Target, the bacterial Peptidase M15A C-terminal domain-containing protein: MERLNKINDIDIAPHFKLSEFACPCCKRVMLHPLLLKKLVEFRAIIKKPIYITSGYRCSEYNQKVGGIKSSYHLLGLAADIQVEGVSALDLLEYAEMINFAGIGFYEKKNFLHLDVRPTKLARWRG

Starting nanobody, numbered sequentially along the chain: QVQLQESGGGLVQAGGSLRLSCAASGSITTDYIGGWYRQAPGKQREFVAISYLEMANYAGSVKGRFTISRDNAKNTVYLQMNSLEPEDTAVYYCNVEDLNGEYWGQGTQVTVSA

Here is the predicted structure of the unmutated complex.
Amino acid sequence: MERLNKINDIDIAPHFKLSEFACPCCKRVMLHPLLLKKLVEFRAIIKKPIYITSGYRCSEYNQKVGGIKSSYHLLGLAADIQVEGVSALDLLEYAEMINFAGIGFYEKKNFLHLDVRPTKLARWRG
Amino acid sequence: QVQLQESGGGLVQAGGSLRLSCAASGSITTDYIGGWYRQAPGKQREFVAISYLEMANYAGSVKGRFTISRDNAKNTVYLQMNSLEPEDTAVYYCNVEDLNGEYWGQGTQVTVSA
């Protein structure tokens, strides 16, 4: 567990390490390259650090946090993000510009869910 | 150590076109992020266009009119600006990010007259 997190403490793109996307339960990671590329663009456009509050989730962890069985976090296709000092509402405009396939807006918790689902576009409020 | 030099700005009538260039001197990694930003007097700097790997994205106000491109052999980023409007008047800044850092140009003035 700790050993996997240290092994994955590697730069995989400007401003992102692989370990930032790891499941907190098992420390394993899955990350689809399209999700990473869009997050790199997002980070570059906003010019502020992006905190990955949830990336890949193993099935056990996803169940523990009340995630749905078809969650794109299970496939490494989704990330929940925050930017310190920036409201989720302000981030939403940039996420639409980059055209993430799935965007979940969680105003009270002040985060966005972003995913690269292969299905039709999805937008929701949480 | 990396320095960016913008060129290609100027005065143009509405409906016209300009092509901005941004040449990097020094070493940058080949998978760099290239972008263009602009700042009108009294306004904050705003995003215009970004190029990363095979992807390009644009601010809504310029989409369909502006095209970002790059020549990695010359470490140069371009912005083709078509159908220019007076609202496009600003200083345009080149931005490059790679694994080693973030770099900004000094800016080039674009003025679009009615």

Every structure and binding outcome here comes from computation, and nothing was measured.

## Y52D + N95D

The binder's Y52, in CDR2, lay against the target's K37, V40 and E41, and its N95, in CDR3, hydrogen-bonded to target K47. In terms of predicted binding, Y52D + N95D was a large step backward from the starting design. No reliable complex emerged. Aspartate at 52 may have offered too little surface and an unwelcome charge near target E41, but the two changes could not be separated.

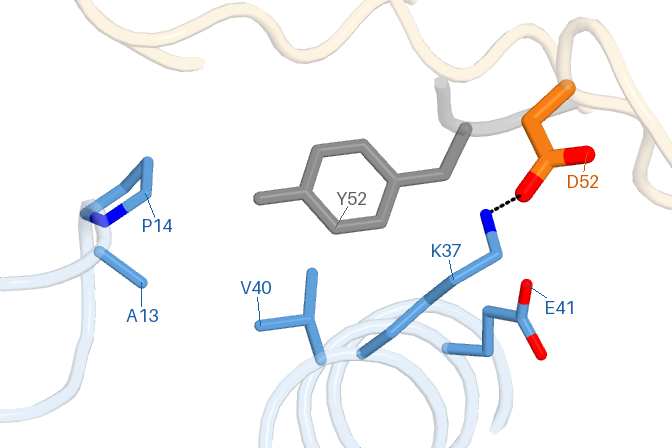
Y52D near target K37, V40 and E41, with the old side chain gray, the new one orange and target residues blue. In every panel, a dashed line is a polar contact in that particular model; the text follows the consensus of the predictions, so the two can differ.

## L53N + N57D

In CDR2, L53 rested on target K37 and N57 hydrogen-bonded to target E41. With L53N + N57D, the binder was predicted to bind far worse, and its placement became uncertain. Aspartate cannot donate a hydrogen bond as asparagine does and would repel E41, although L53N may also have contributed.

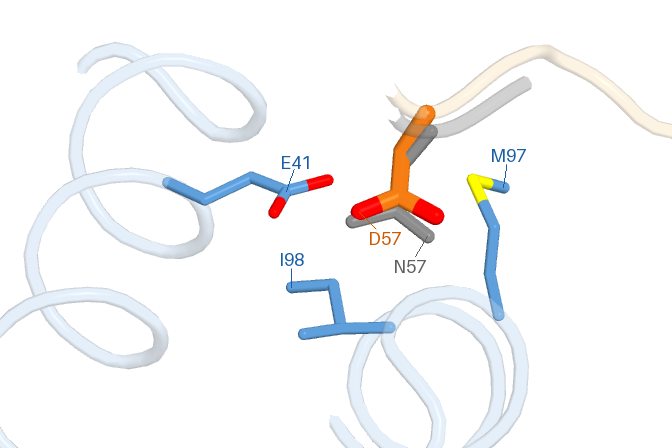
N57D with target E41, M97 and I98.

## Y52R

This mutant replaced only the tyrosine lying across target K37, V40 and E41. Modelling placed Y52R far below the starting design, with no dependable pose. Arginine might in principle pair with E41, but a flexible, charged chain probably substituted poorly for tyrosine beside the target's V40 and positive K37.

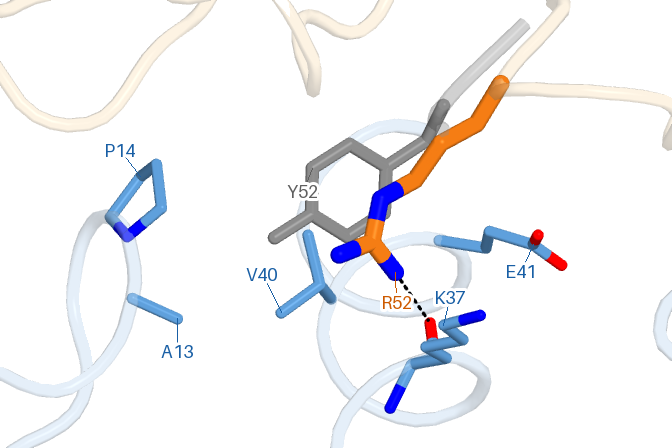
Y52R with target P14, K37, V40 and E41.

## E102R

The binder's E102, in CDR3, formed a salt bridge with target K47. For predicted binding, E102R was a major setback, and the model could not settle on a complex. The likely reason was that reversing the charge turned attraction to K47 into repulsion.

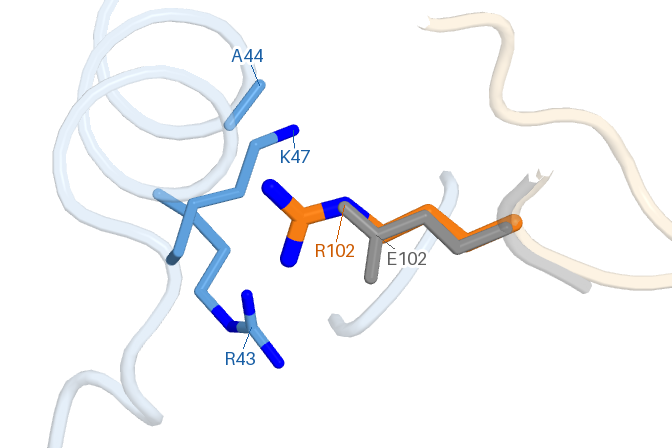
E102R on the earlier pose, with target R43, A44 and K47.

## Y58L + E97G

The binder's Y58 only grazed target M97, whereas its E97 hydrogen-bonded to target H15, touched A44 and formed a salt bridge with K47. With Y58L + E97G, the binder was expected to bind much worse. No trustworthy pose remained. Glycine removes the whole side chain and loosens the backbone, making E97G the likelier cause, though it was not tested alone.

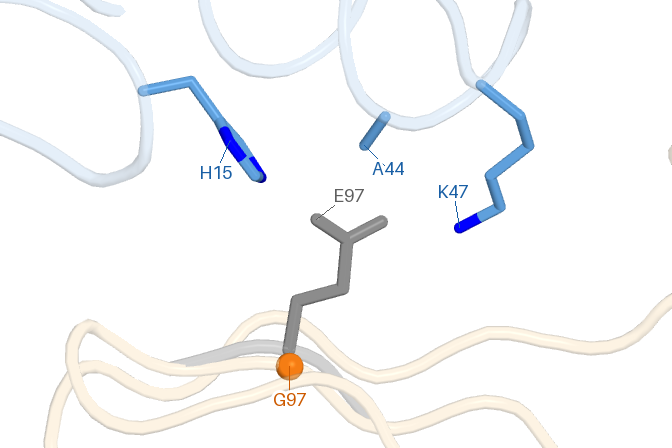
E97G on the earlier pose, with target H15, A44 and K47.

## N57F

Here the CDR2 asparagine that hydrogen-bonded to target E41 became aromatic. The prediction put N57F well beneath the starting design and gave no reliable binding mode. The target's hydrophobic M97 and I98 were nearby, but they apparently did not compensate for a rigid ring with nothing polar to offer E41.

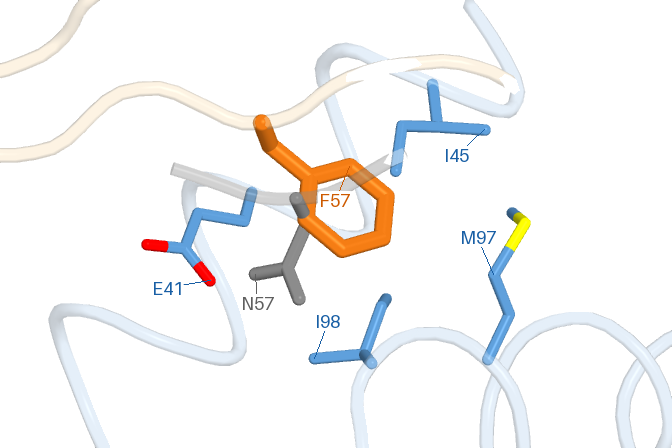
N57F with target E41, I45, M97 and I98.

## Y52V + E97A

These changes shortened the binder's Y52, which covered target K37, V40 and E41, and its E97, which reached H15, A44 and K47. In predicted binding, Y52V + E97A was a large loss. The complex could not be modelled with confidence. Small nonpolar side chains probably gave up packing at one site and polar bonds at the other, in unknown proportions.

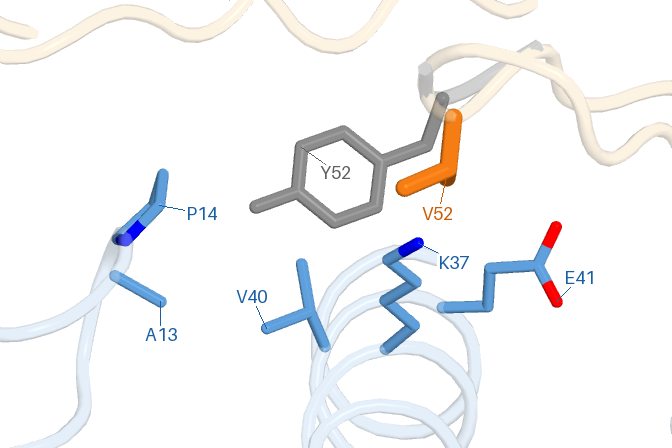
Y52V on the earlier pose, with target K37, V40 and E41.

## N57K

Lysine replaced the binder's hydrogen-bonding partner for target E41. With N57K, the binder was predicted to bind about equally well, and the change was not kept. K57 lay against E41 but also approached the like charge of target K38. Binder I33 lost contact with target A44, M55 lost E41, and the salt bridge from E54 to target K37 disappeared. A flexible, positive side chain may have suited E41 well enough to offset these costs.

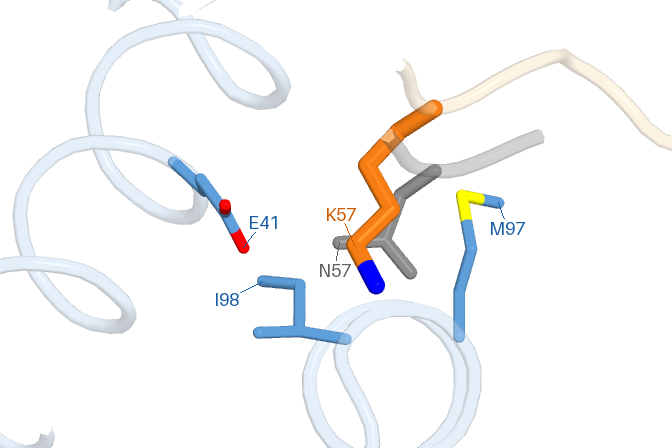
N57K with target E41, M97 and I98.

## A59L + E102R

The binder's A59 just brushed target M97, while E102 paired with target K47. Modelling placed A59L + E102R far below the starting design, without a credible pose. E102R had done the same alone, so it was sufficient to explain the result. The larger residue at 59 provided no rescue.

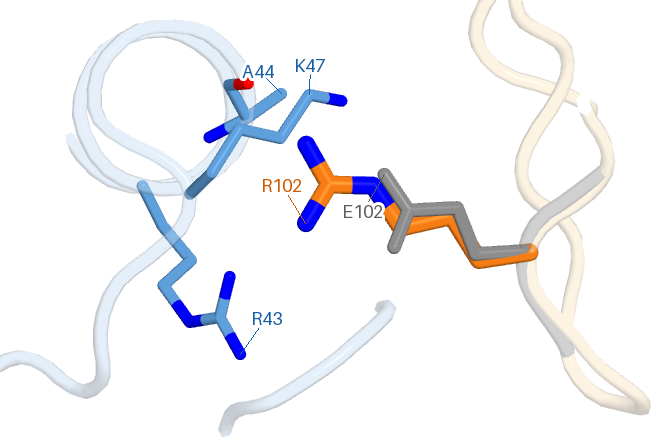
E102R on the earlier pose, with target R43, A44 and K47.

## N95W + E102L

Both original CDR3 residues engaged target K47, N95 by a hydrogen bond and E102 by a salt bridge. In terms of predicted binding, N95W + E102L was a long step backward. No reliable complex was found. Together the hydrophobic replacements removed polar partners of the lysine, and tryptophan may also have crowded it.

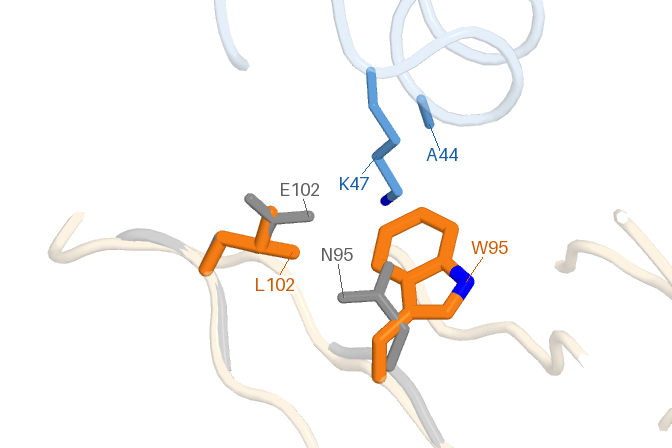
N95W + E102L on the earlier pose, with target A44 and K47.

## G34A

The binder's G34, in CDR1, made no consistent contact with the target. With G34A, the binder was predicted to bind better, and this became the best design so far. Alanine also stayed clear of the target, but binder N57 gained contact with target I98. The effect was presumably indirect: alanine restricts the backbone more than glycine and may have steadied the binding face.

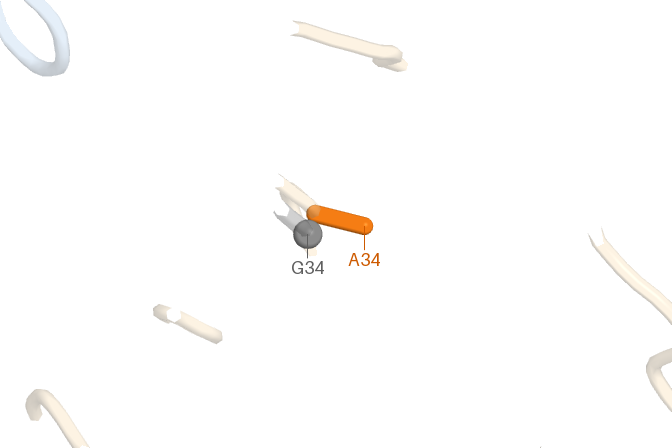
G34A, with no target residue close enough to be drawn.

## L53E + L99P

The binder's L53 rested on target K37, and L99, in CDR3, on target A13 and P14. The prediction put L53E + L99P above the best design so far, and both changes were carried forward with G34A. E53 still lay against K37 and added a salt bridge to it, while P99 made no steady target contact. Binder I50 gained target A44, the Y52 backbone hydrogen-bonded to target E41, and binder E97 lost A44. The new charge pair was a plausible reason, but proline may also have helped by stiffening CDR3.

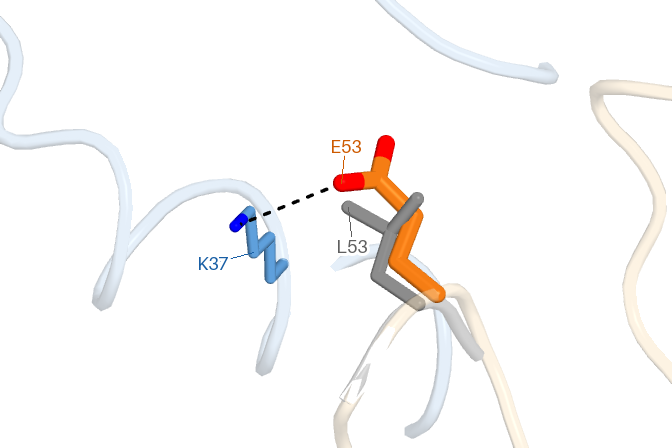
L53E with target K37.

## Y52F

By now the binder's Y52 touched target P14 as well as K37, V40 and E41. Y52F, which removed only its hydroxyl, was a large step backward in predicted binding from the best design so far. F52 kept the backbone hydrogen bond and the packing on K37, V40 and E41, but no longer reached P14. The hydroxyl may have supplied that reach, although so small a difference in contacts did not fully explain the drop.

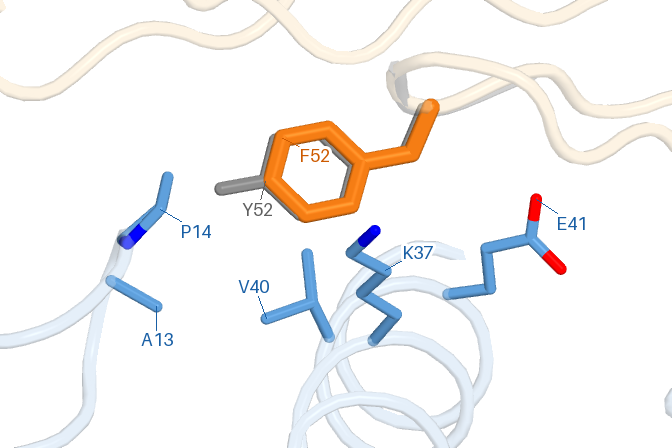
Y52F with target P14, K37, V40 and E41.

## D31I + Y32L

In CDR1, D31 touched target P14, while Y32 had no steady target contact. With D31I + Y32L, the binder was expected to bind better, and the pair joined the best design so far. L32 took over the contact with P14 as I31 moved out of steady contact. Leucine probably suited the nonpolar proline ring better than aspartate had, though neither change was isolated. The gain came despite losing the Y52 backbone bond to target E41 and the salt bridge from binder E97 to target K47.

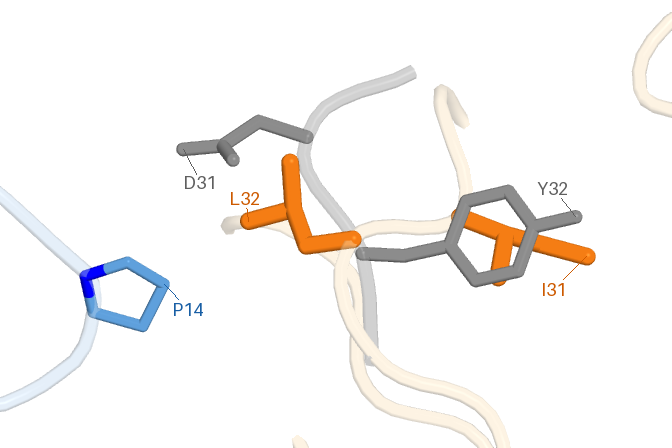
D31I + Y32L with target P14, the old binder laid onto the new pose.

## I50K + Y52T

The binder's I50 sat against target E41, A44 and I45, next to Y52 on P14, K37, V40 and E41. Modelling placed I50K + Y52T far below the best design so far, with no dependable pose. Lysine would bring charge onto a largely nonpolar stretch of helix, and threonine would cover much less of it than tyrosine. Either could have been responsible.

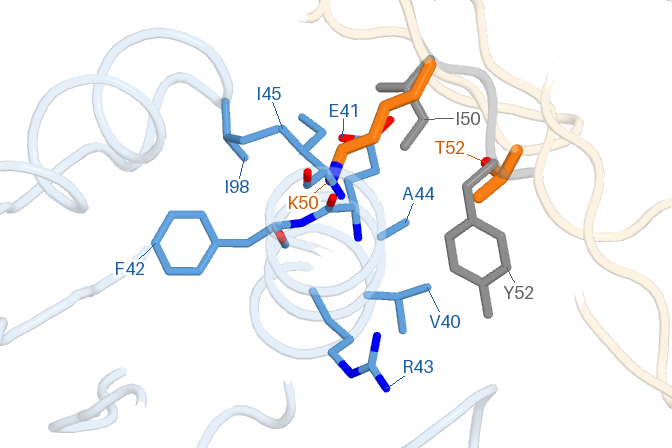
I50K + Y52T on the earlier pose, with target V40, E41, A44 and I45.

## Y52D + N57D

Both CDR2 residues met target E41, Y52 by packing and N57 by a hydrogen bond, and N57 also touched target I98. In predicted binding, Y52D + N57D was a severe setback. The binder's position became uncertain, as in the earlier mutants containing either change. Acids flanking E41 probably repelled it, on top of the loss of the tyrosine.

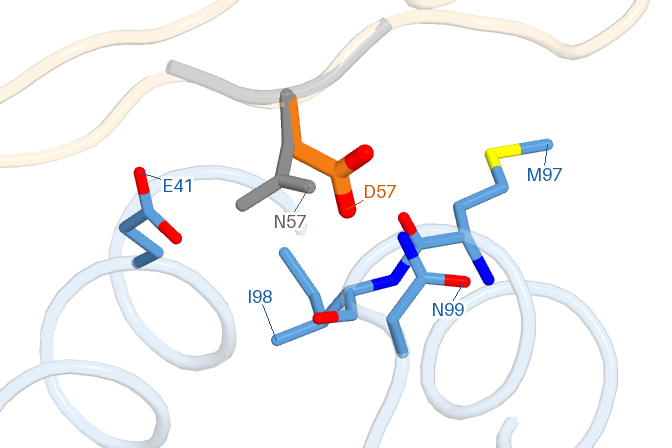
N57D on the earlier pose, with target E41, M97 and I98.

## N95S

This change shortened the CDR3 side chain that hydrogen-bonded to target K47. With N95S, the binder was predicted to bind far worse than the best design so far. Serine still hydrogen-bonded to K47, and the only contact lost was between binder N57 and target I98. The contacts did not explain a drop this large; asparagine's particular size and geometry may have mattered.

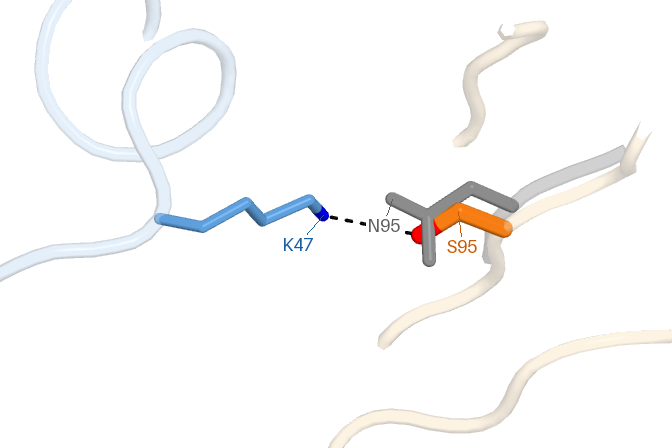
N95S with target K47.

## Y52L + Y58F

The binder's Y52 spanned target P14, K37, V40 and E41, while Y58 skimmed target M97. The prediction put Y52L + Y58F far beneath the best design so far. L52 retained only E41, and F58 still just grazed M97. Binder N57 gained target M97, but L32 and I33 both lost P14, and I33 also lost V40. Given the other results at 52, Y52L was the likelier cause, suggesting that tyrosine also helped seat CDR1.

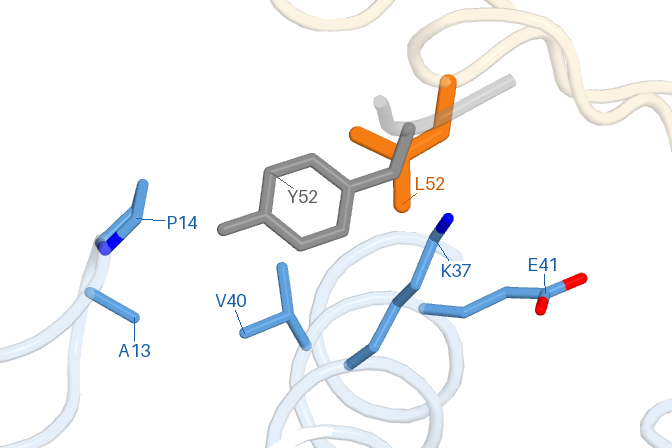
Y52L with target P14, K37, V40 and E41.

## M55R

The binder's M55, in CDR2, lay against target L34, K37, K38 and E41. In terms of predicted binding, M55R was a step backward from the best design so far. Arginine formed a salt bridge with E41 and kept the packing on K37, K38 and E41, but it lost L34 and brought positive charge close to K38. Binder I50 also lost target A44, and E54 stopped packing against K37. Repulsion and lost packing apparently outweighed the new salt bridge.

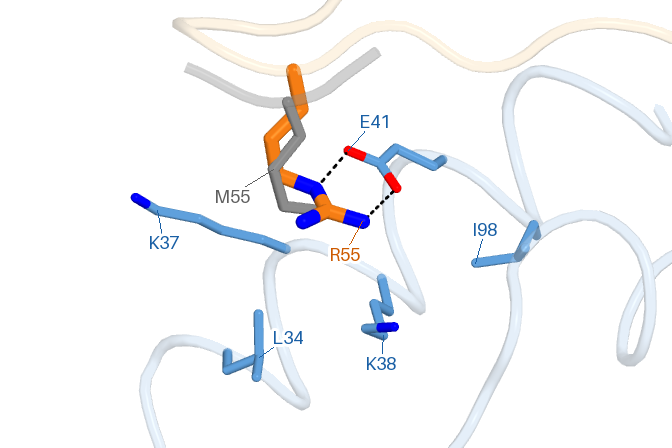
M55R with target L34, K37, K38 and E41.

## The final design and what the target wants

The best design overall carried D31I + Y32L + G34A + L53E + L99P: QVQLQESGGGLVQAGGSLRLSCAASGSITTILIAGWYRQAPGKQREFVAISYEEMANYAGSVKGRFTISRDNAKNTVYLQMNSLEPEDTAVYYCNVEDPNGEYWGQGTQVTVSA

It was predicted to bind far better than the start, with a confidently modelled interface.

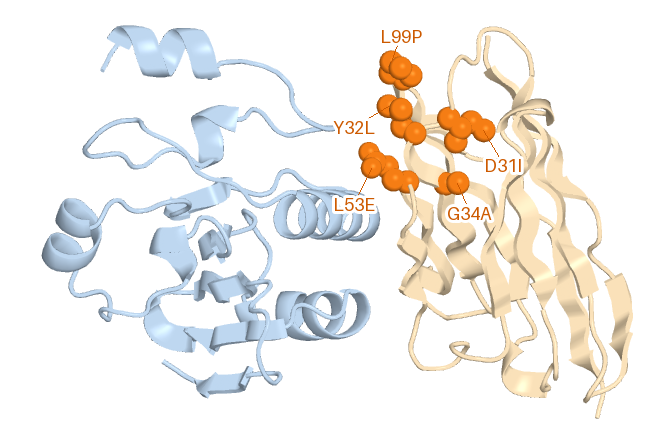
The final complex, with the target pale blue, the binder pale orange and the changed side chains as orange spheres.

The predictions favored a nonpolar core over target P14, V40, A44, I45 and M97, supplied by binder L32, I33, F47 and I50. They favored tyrosine specifically at binder position 52: every mutant replacing it fared far worse, even with phenylalanine. Alanine was preferred to glycine at 34, without touching the target.

Around that core, the target's charges needed suitable partners. Target K37 paired with binder E53 and E54. Target K47 was held by binder N95 and E102, with framework Y37 and W104 packed against it, and binder E97 hydrogen-bonded to target H15. Facing target E41, binder position 57 accepted asparagine or lysine, while 55, near target K38, favored neutral methionine over arginine.

The predictions argued against positive charge at binder position 102, phenylalanine at 57 and serine at 95. Less directly, because these came in pairs, they also disfavored acids beside target E41 and trimming binder E97. Keeping a hydrogen bond or adding a salt bridge did not by itself preserve predicted binding.